An exposed phenylalanine, at the start of a loop rich in proline and glycine, marks the site considered here on PqqA binding protein 1. Neighbouring helices add a leucine, a serine and acidic side chains to this largely nonpolar surface.

Target sequence: MSFDRNQVPNWRPGYRFQYEPAQKGHVLLYPEGMIKLNDSASLIGGLIDGQRDVAAIISELEQQFPGVPEVADDIEQFMEVARAEHWIVLA

The starting design is a helical minibinder of 69 residues: ETLFEEYLKDPEKLFHVVWNKNKPIYRELFKKRGSFDENDPEFRKRFAERVKKHFEENPEKLEKILKSQ

Folding the sequences together gives this model.
Amino acid sequence: MSFDRNQVPNWRPGYRFQYEPAQKGHVLLYPEGMIKLNDSASLIGGLIDGQRDVAAIISELEQQFPGVPEVADDIEQFMEVARAEHWIVLA
Amino acid sequence: ETLFEEYLKDPEKLFHVVWNKNKPIYRELFKKRGSFDENDPEFRKRFAERVKKHFEENPEKLEKILKSQ
Repeated sequence: MSFDRNQVPNWRPGYRFQYEPAQKGHVLLYPEGMIKLNDSASLIGGLIDGQRDVAAIISELEQQFPGVPEVADDIEQFMEVARAEHWIVLA
Repeated sequence: ETLFEEYLKDPEKLFHVVWNKNKPIYRELFKKRGSFDENDPEFRKRFAERVKKHFEENPEKLEKILKSQ
């Protein structure tokens, strides 16, 4: 199935994306806990601003990582997982 | 021949300048795609071919990378 790239991701209320020095990486903080993000998830999450759509995020990361085949698939996979886990909403 | 043309014609130079700028992230992204060996010349050639195509379409962006070394 094709992913609708015109959707705009935003963090669900109560989730905070921030750098955590103790983890040496980014985390998602929410009322019941913390999720440590790996480097690629941190990169994608840092572009979530509630304003740019998934197509713009893909374009940005394709420009930053030109040697990676089909990087859009990584971004779409992240968005689907984040939505299913209720980290984000897609509008 | 410009510096851009020199780098675009040399897969090893192109690989190293791009790969080394974001090495941990590149390793993570390629690990997700299965096994890879960044020391394999064929891997580096395929990587450089994708990078070359990108920069032939966006030549101003290679200049930024070379200047930021």

All structures and binding outcomes described here come from computation, not from measurement. In the starting model, binder helix 3 lies across the target's Phe65 and Val68, with polar contacts to Asn38, Ser40 and Asp74, while helix 4 covers the target's Pro66 and Gly67. Each mutant is made from, and compared with, the best design so far, called the template.

The first mutant combines Y26V, L29F and F30K. Binder Tyr26 and Leu29 both rest on the target's Phe65 and Val68, and Phe30 on its Val68 and Pro69. The mutant ranks far lower and yields no reliable model of the complex. Removing aromatic rings and placing a charge against a nonpolar loop may be responsible, but the changes cannot be judged separately.

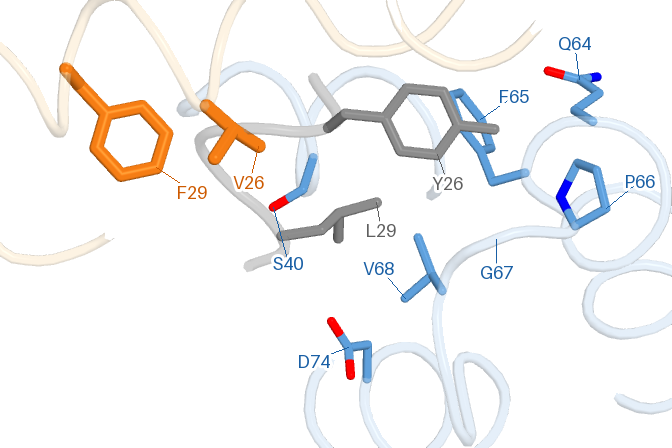
L29F and Y26V overlaid on the template's pose, with old side chains gray, new ones orange and target residues, including Phe65 and Val68, blue. Here and below, any dashes link polar atoms that lie close in one sampled model; the text follows the consensus of the predictions, so the two can differ.

I25L, E28G and H54F are made together. Binder Ile25 touches target Phe65, Glu28 hydrogen-bonds to the target's Asn38 to Ser40 segment, and His54 meets its Gln63 and Pro66. Predicted affinity decreases sharply, and the binder's placement becomes uncertain. Glycine offers no side-chain hydrogen bonds and tends to destabilize helices, which makes it a plausible, though unproven, cause.

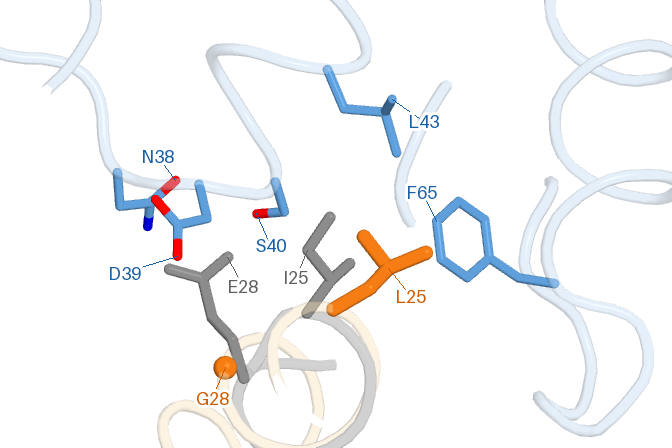
E28G and I25L overlaid on the template's pose, near target Asn38, Asp39, Ser40 and Phe65.

H54F alone replaces the helix 4 histidine that lies against target Gln63 and Pro66. The ranking is essentially unchanged, and the template is retained. Phe54 keeps those contacts and reaches target Glu62, while binder Glu28 loses its hydrogen bond to Ser40. Either ring seems adequate, suggesting that the preceding loss involves the helix 3 changes.

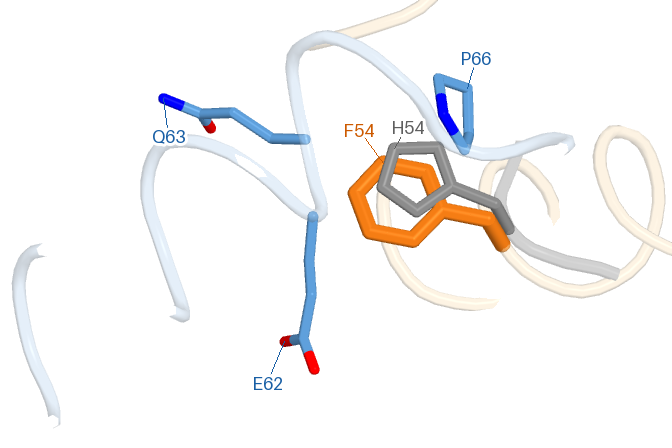
H54F with target Glu62, Gln63 and Pro66.

V51L enlarges a binder valine that touches target Pro66. Predicted affinity stays about level, so the change is not kept. Leucine meets the same proline and finds no further partner, so its extra carbon apparently adds little useful packing.

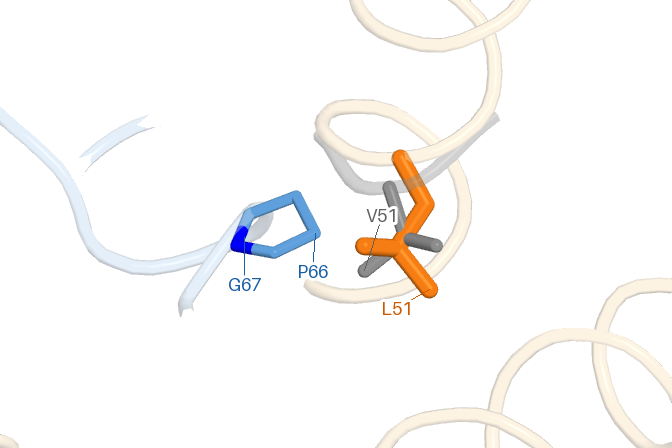
V51L beside target Pro66 and Gly67.

The next mutant carries Y26F, E28I and K61Y. On the target, Tyr26 covers Phe65 and Val68, Glu28 bonds to Asn38 and Ser40, and Lys61, from binder helix 5, bonds to Gln63. This combination ranks much lower, with no dependable bound arrangement. Each change removes or replaces a polar group, and the cost cannot be assigned to any one of them.

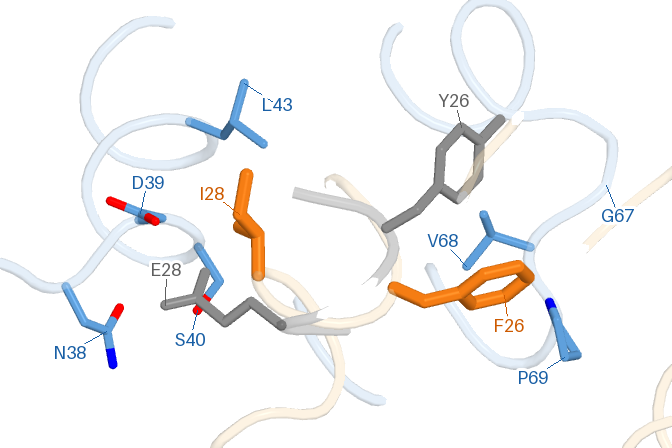
E28I and Y26F with target Asn38, Asp39, Ser40, Gly67 and Val68.

F47Y adds a hydroxyl to the helix 4 ring that sits against target Gly67. A large decrease in predicted affinity follows. No trustworthy contacts are available to explain it, but the hydroxyl may be crowded or left without a partner where the ring approaches the loop's backbone.

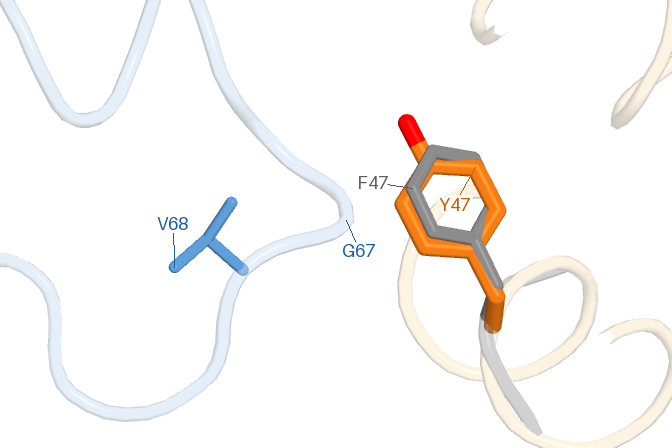
F47Y overlaid on the template's pose, beside target Gly67 and Val68.

L29F is now made alone, at the helix 3 leucine that contacts target Phe65 and Val68. The mutant ranks higher and becomes the template. Phe29 retains those neighbours and extends to the target's Ser40, Leu43, Val71 and Asp74. The ring probably fills a hollow between the loop and the helices more completely, outweighing the loss of binder Glu28's hydrogen bond to Asn38. A change from an unfavorable combination can thus be favorable by itself.

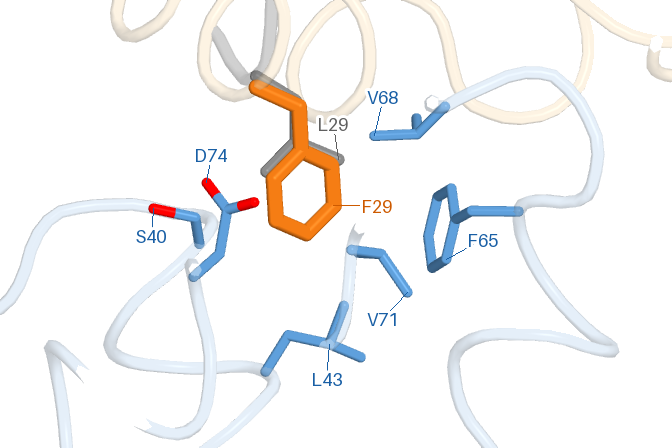
L29F among target Ser40, Leu43, Phe65, Val68, Val71 and Asp74.

R33N shortens a helix 3 arginine that forms a salt bridge with target Asp74 and hydrogen-bonds to the backbone of Pro69 and Glu70. Predicted affinity decreases steeply, and the model no longer settles on a binding mode. Asparagine is polar, but likely too short to reach these partners.

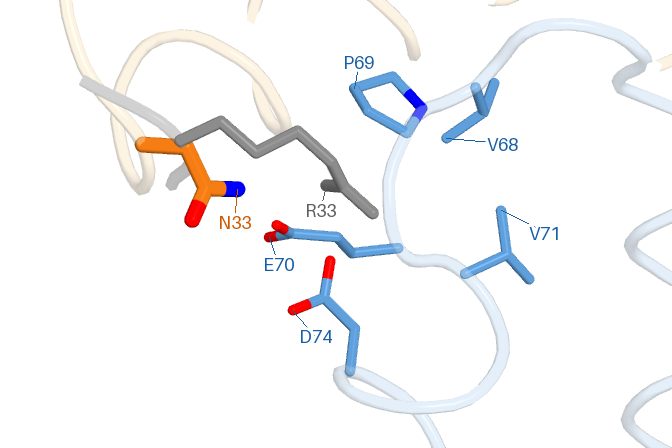
R33N near target Pro69, Glu70 and Asp74.

R33F puts an aromatic ring in place of the same arginine, which also leans on target Pro69. This mutant ranks far below the template and cannot be placed with confidence. Bulk alone appears insufficient, presumably because phenylalanine cannot donate a hydrogen bond to the target's carboxylate or backbone.

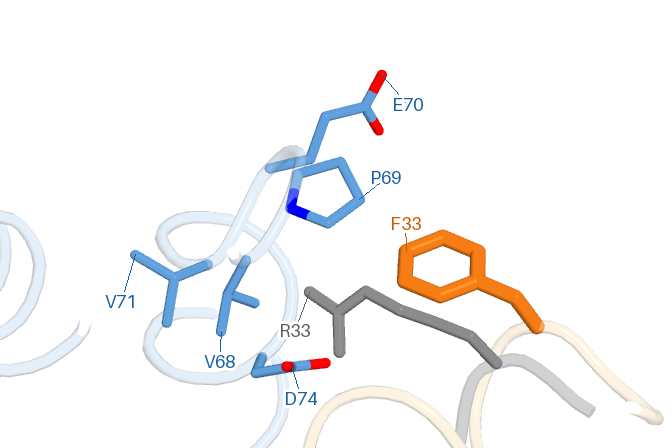
R33F near target Pro69, Glu70 and Asp74.

F29W, F47R and R50P alter helices 3 and 4 at once. Binder Phe29 occupies the hollow by target Leu43 and Val71, Phe47 touches target Gly67, and Arg50 lies along Gly67 and Pro69. The result ranks far lower, without a credible complex. An oversized ring, a charge in a packed position and a proline within a helix could each contribute.

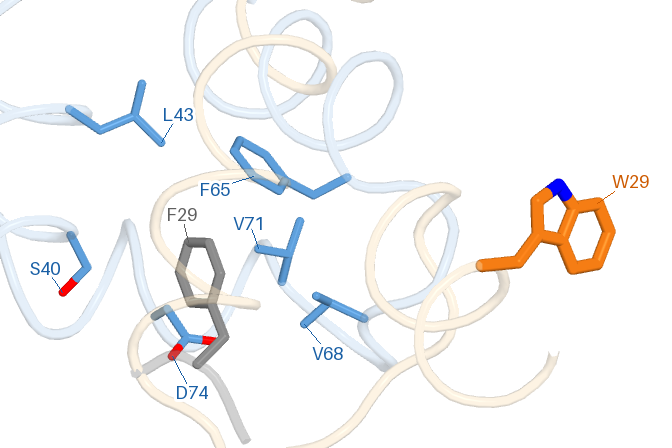
F29W overlaid on the template's pose, among target Leu43, Phe65, Val68 and Val71.

Y26E exchanges the binder tyrosine over target Phe65 and Val68 for an acid. Predicted affinity decreases greatly, leaving the bound geometry unresolved. Glutamate probably covers this nonpolar patch poorly, and it brings negative charge to an already acidic site.

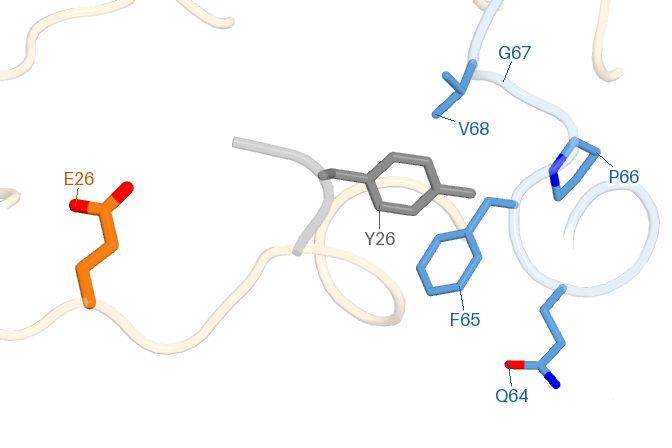
Y26E overlaid on the template's pose, along target Gln64 to Val68.

V51F introduces a ring at the binder valine facing target Pro66. The mutant ranks lower, even though Phe51 touches Gly67 as well as Pro66. Elsewhere, binder Pro24 and Ile25 gain contact with target Asp39, while Lys32 loses a hydrogen bond to target Ser40 and His54 leaves Gln63. Since leucine is tolerated here, the bulkier ring may shift the binder into a poorer fit.

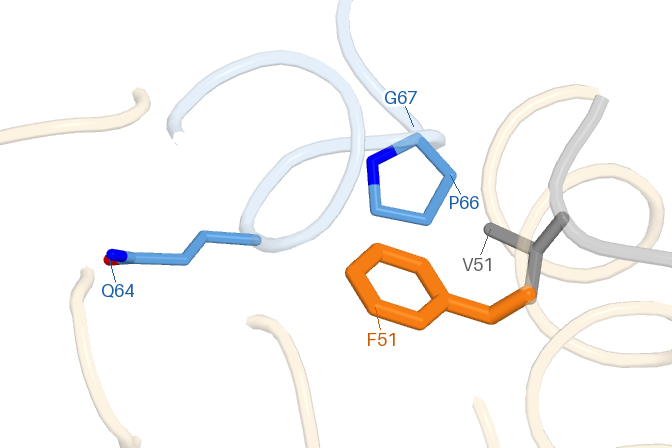
V51F with target Gln64, Pro66 and Gly67.

R50K conserves the charge of the helix 4 arginine lying on target Gly67 and Pro69. There is no appreciable difference in rank, and arginine stays. Lys50 keeps only the Gly67 contact, while binder Tyr26 gains a hydrogen bond to the backbone of target Pro66. The guanidinium group itself seems dispensable.

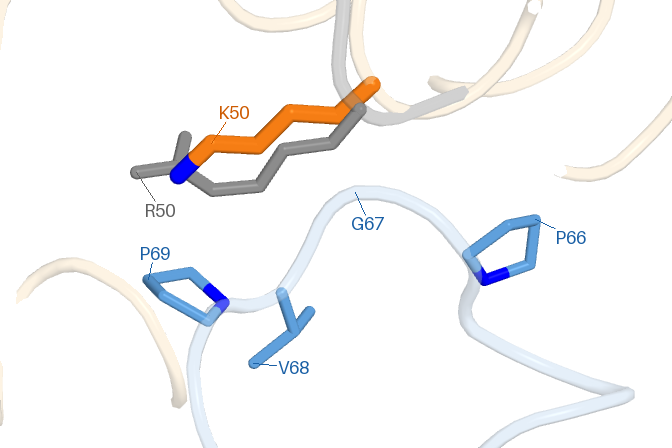
R50K beside target Pro66, Gly67, Val68 and Pro69.

N22V changes an asparagine that touches target Phe65 from the binder loop before helix 3. Predicted affinity decreases markedly, and no reliable pose emerges. The original contact does not explain this, although asparagine can adopt loop conformations that the branched valine disfavors.

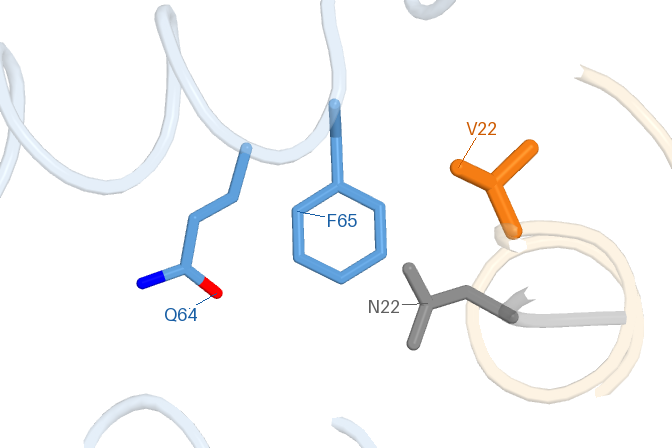
N22V overlaid on the template's pose, next to target Gln64 and Phe65.

E28S shortens the helix 3 glutamate, which hydrogen-bonds to target Ser40 and the adjacent backbone and lies close to the like-charged Asp39. Predicted affinity increases, and the change joins L29F in the template. Ser28 bonds to target Asn38 and to both the side chain and backbone of Ser40. Some contacts elsewhere lapse, including that of binder Phe29 with Phe65. The likely benefit is that serine preserves hydrogen bonding, which glycine and isoleucine side chains cannot, while removing the repulsion.

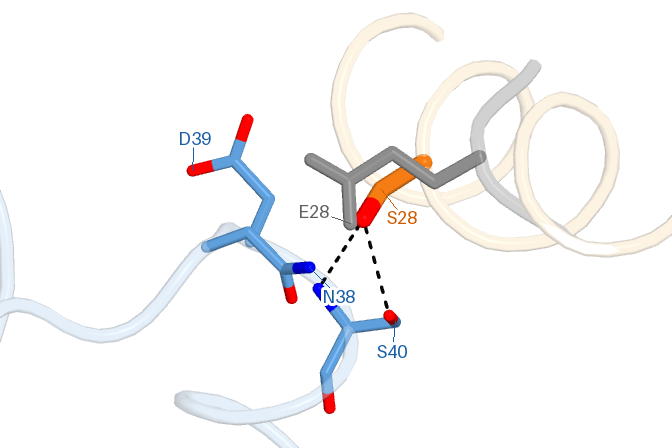
E28S with target Asn38, Asp39 and Ser40.

P24R, F30Y and H54F are then combined. In helix 3, Pro24 only grazes target Asp39 and Phe30 lies on target Val68 and Pro69; in helix 4, His54 meets target Gln63 and Pro66. The mutant ranks higher, and all three changes are carried forward. Arg24 forms a salt bridge with Asp39 and a hydrogen bond to the backbone of the target's Lys24. Tyr30 stays on Pro69 and bonds to the Gly67 backbone, while Phe54 keeps the histidine's partners. Binder Tyr26 also gains a bond to Gly67, whereas Arg50 loses its own and Ser28 releases Asn38. Because H54F is neutral in the starting design, the new polar contacts are the likelier source of the gain, but neither P24R nor F30Y is tested alone.

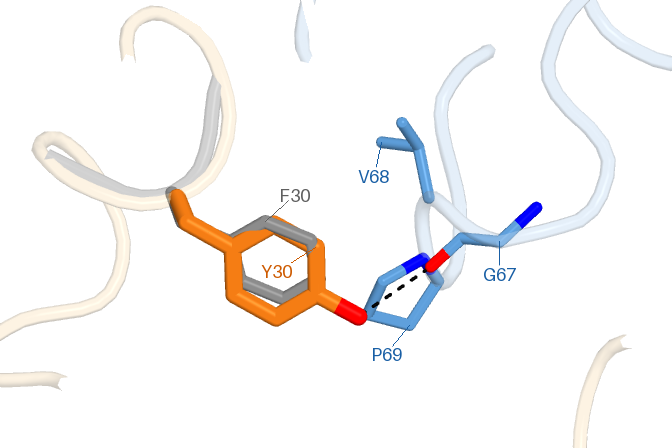
F30Y beside target Gly67, Val68 and Pro69.

R33H replaces the binder arginine that links target Asp74 with the Pro69 backbone. The mutant ranks about level with the template, which is kept. His33 packs against Asp74 and hydrogen-bonds to it, and binder Lys32 trades its salt bridge with that residue for simple contact. Taken with the asparagine and phenylalanine mutants, this suggests that a donor able to reach Asp74 matters more than a full positive charge.

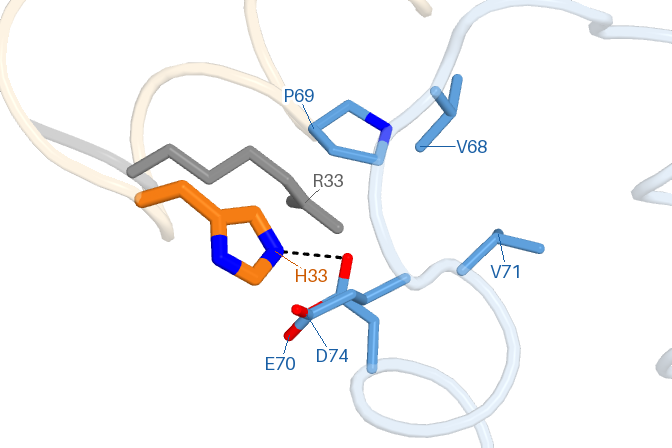
R33H near target Pro69, Glu70 and Asp74.

F29L restores the binder's original leucine where phenylalanine now touches target Ser40, Leu43, Val68, Val71 and Asp74. Predicted affinity decreases, so Phe29 remains. Leu29 contacts Ser40, Phe65 and Val68 but falls short of Leu43, Val71 and Asp74, supporting the inference that filling the hollow matters in this background too.

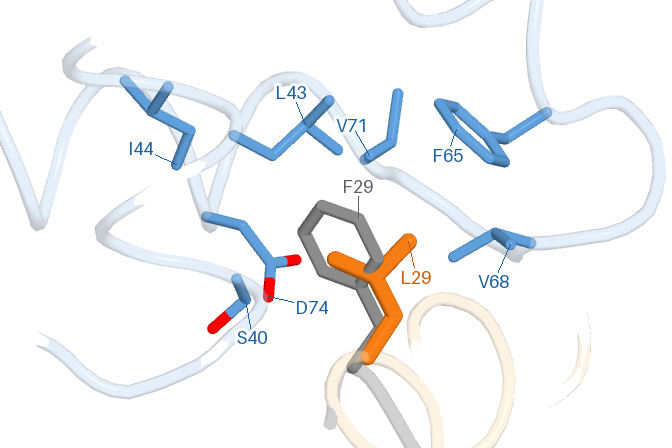
F29L among target Ser40, Leu43, Phe65, Val68, Val71 and Asp74.

The best design overall carries P24R, E28S, L29F, F30Y and H54F. It ranks far higher than the starting design, and its interface is modelled with confidence.

Final sequence: ETLFEEYLKDPEKLFHVVWNKNKRIYRSFYKKRGSFDENDPEFRKRFAERVKKFFEENPEKLEKILKSQ

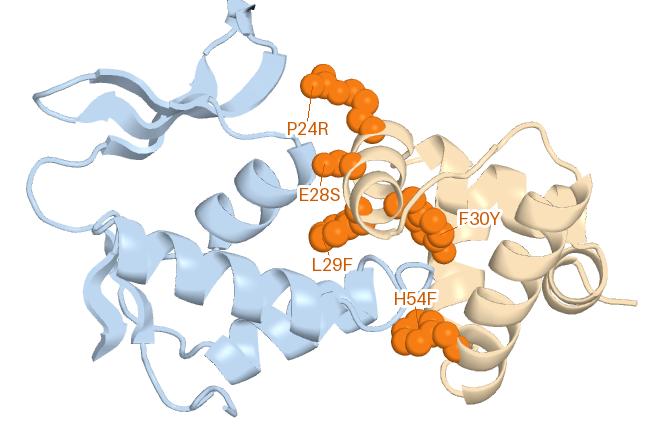
The whole final complex, with the target pale blue, the binder pale orange and side chains that differ from the start as orange spheres.

The predictions favor a binder with an aromatic centre and well-matched polar edges. At the centre, phenylalanine at position 29 reaches the target's Leu43 and Val71, flanked by Ile25 and Tyr26 over target Phe65 and by an aromatic residue at 30 against Pro69. At one edge, a small, neutral hydrogen-bonding residue at 28 suits target Ser40, and arginine at 24, favored as part of a combination, complements target Asp39. At the other, binder Lys32 and either arginine or histidine at 33 engage target Asp74. Binder Asn22 and Phe47 are best retained, whereas position 50 accepts arginine or lysine, 51 valine or leucine, and 54 histidine or phenylalanine.

The predictions disfavor glutamate at 26 or 28, the smaller leucine at 29, asparagine or phenylalanine at 33, valine at 22, tyrosine at 47 and phenylalanine at 51. Added bulk appears useful in the hollow beside the target's loop, but not over its tip at Pro66 and Gly67.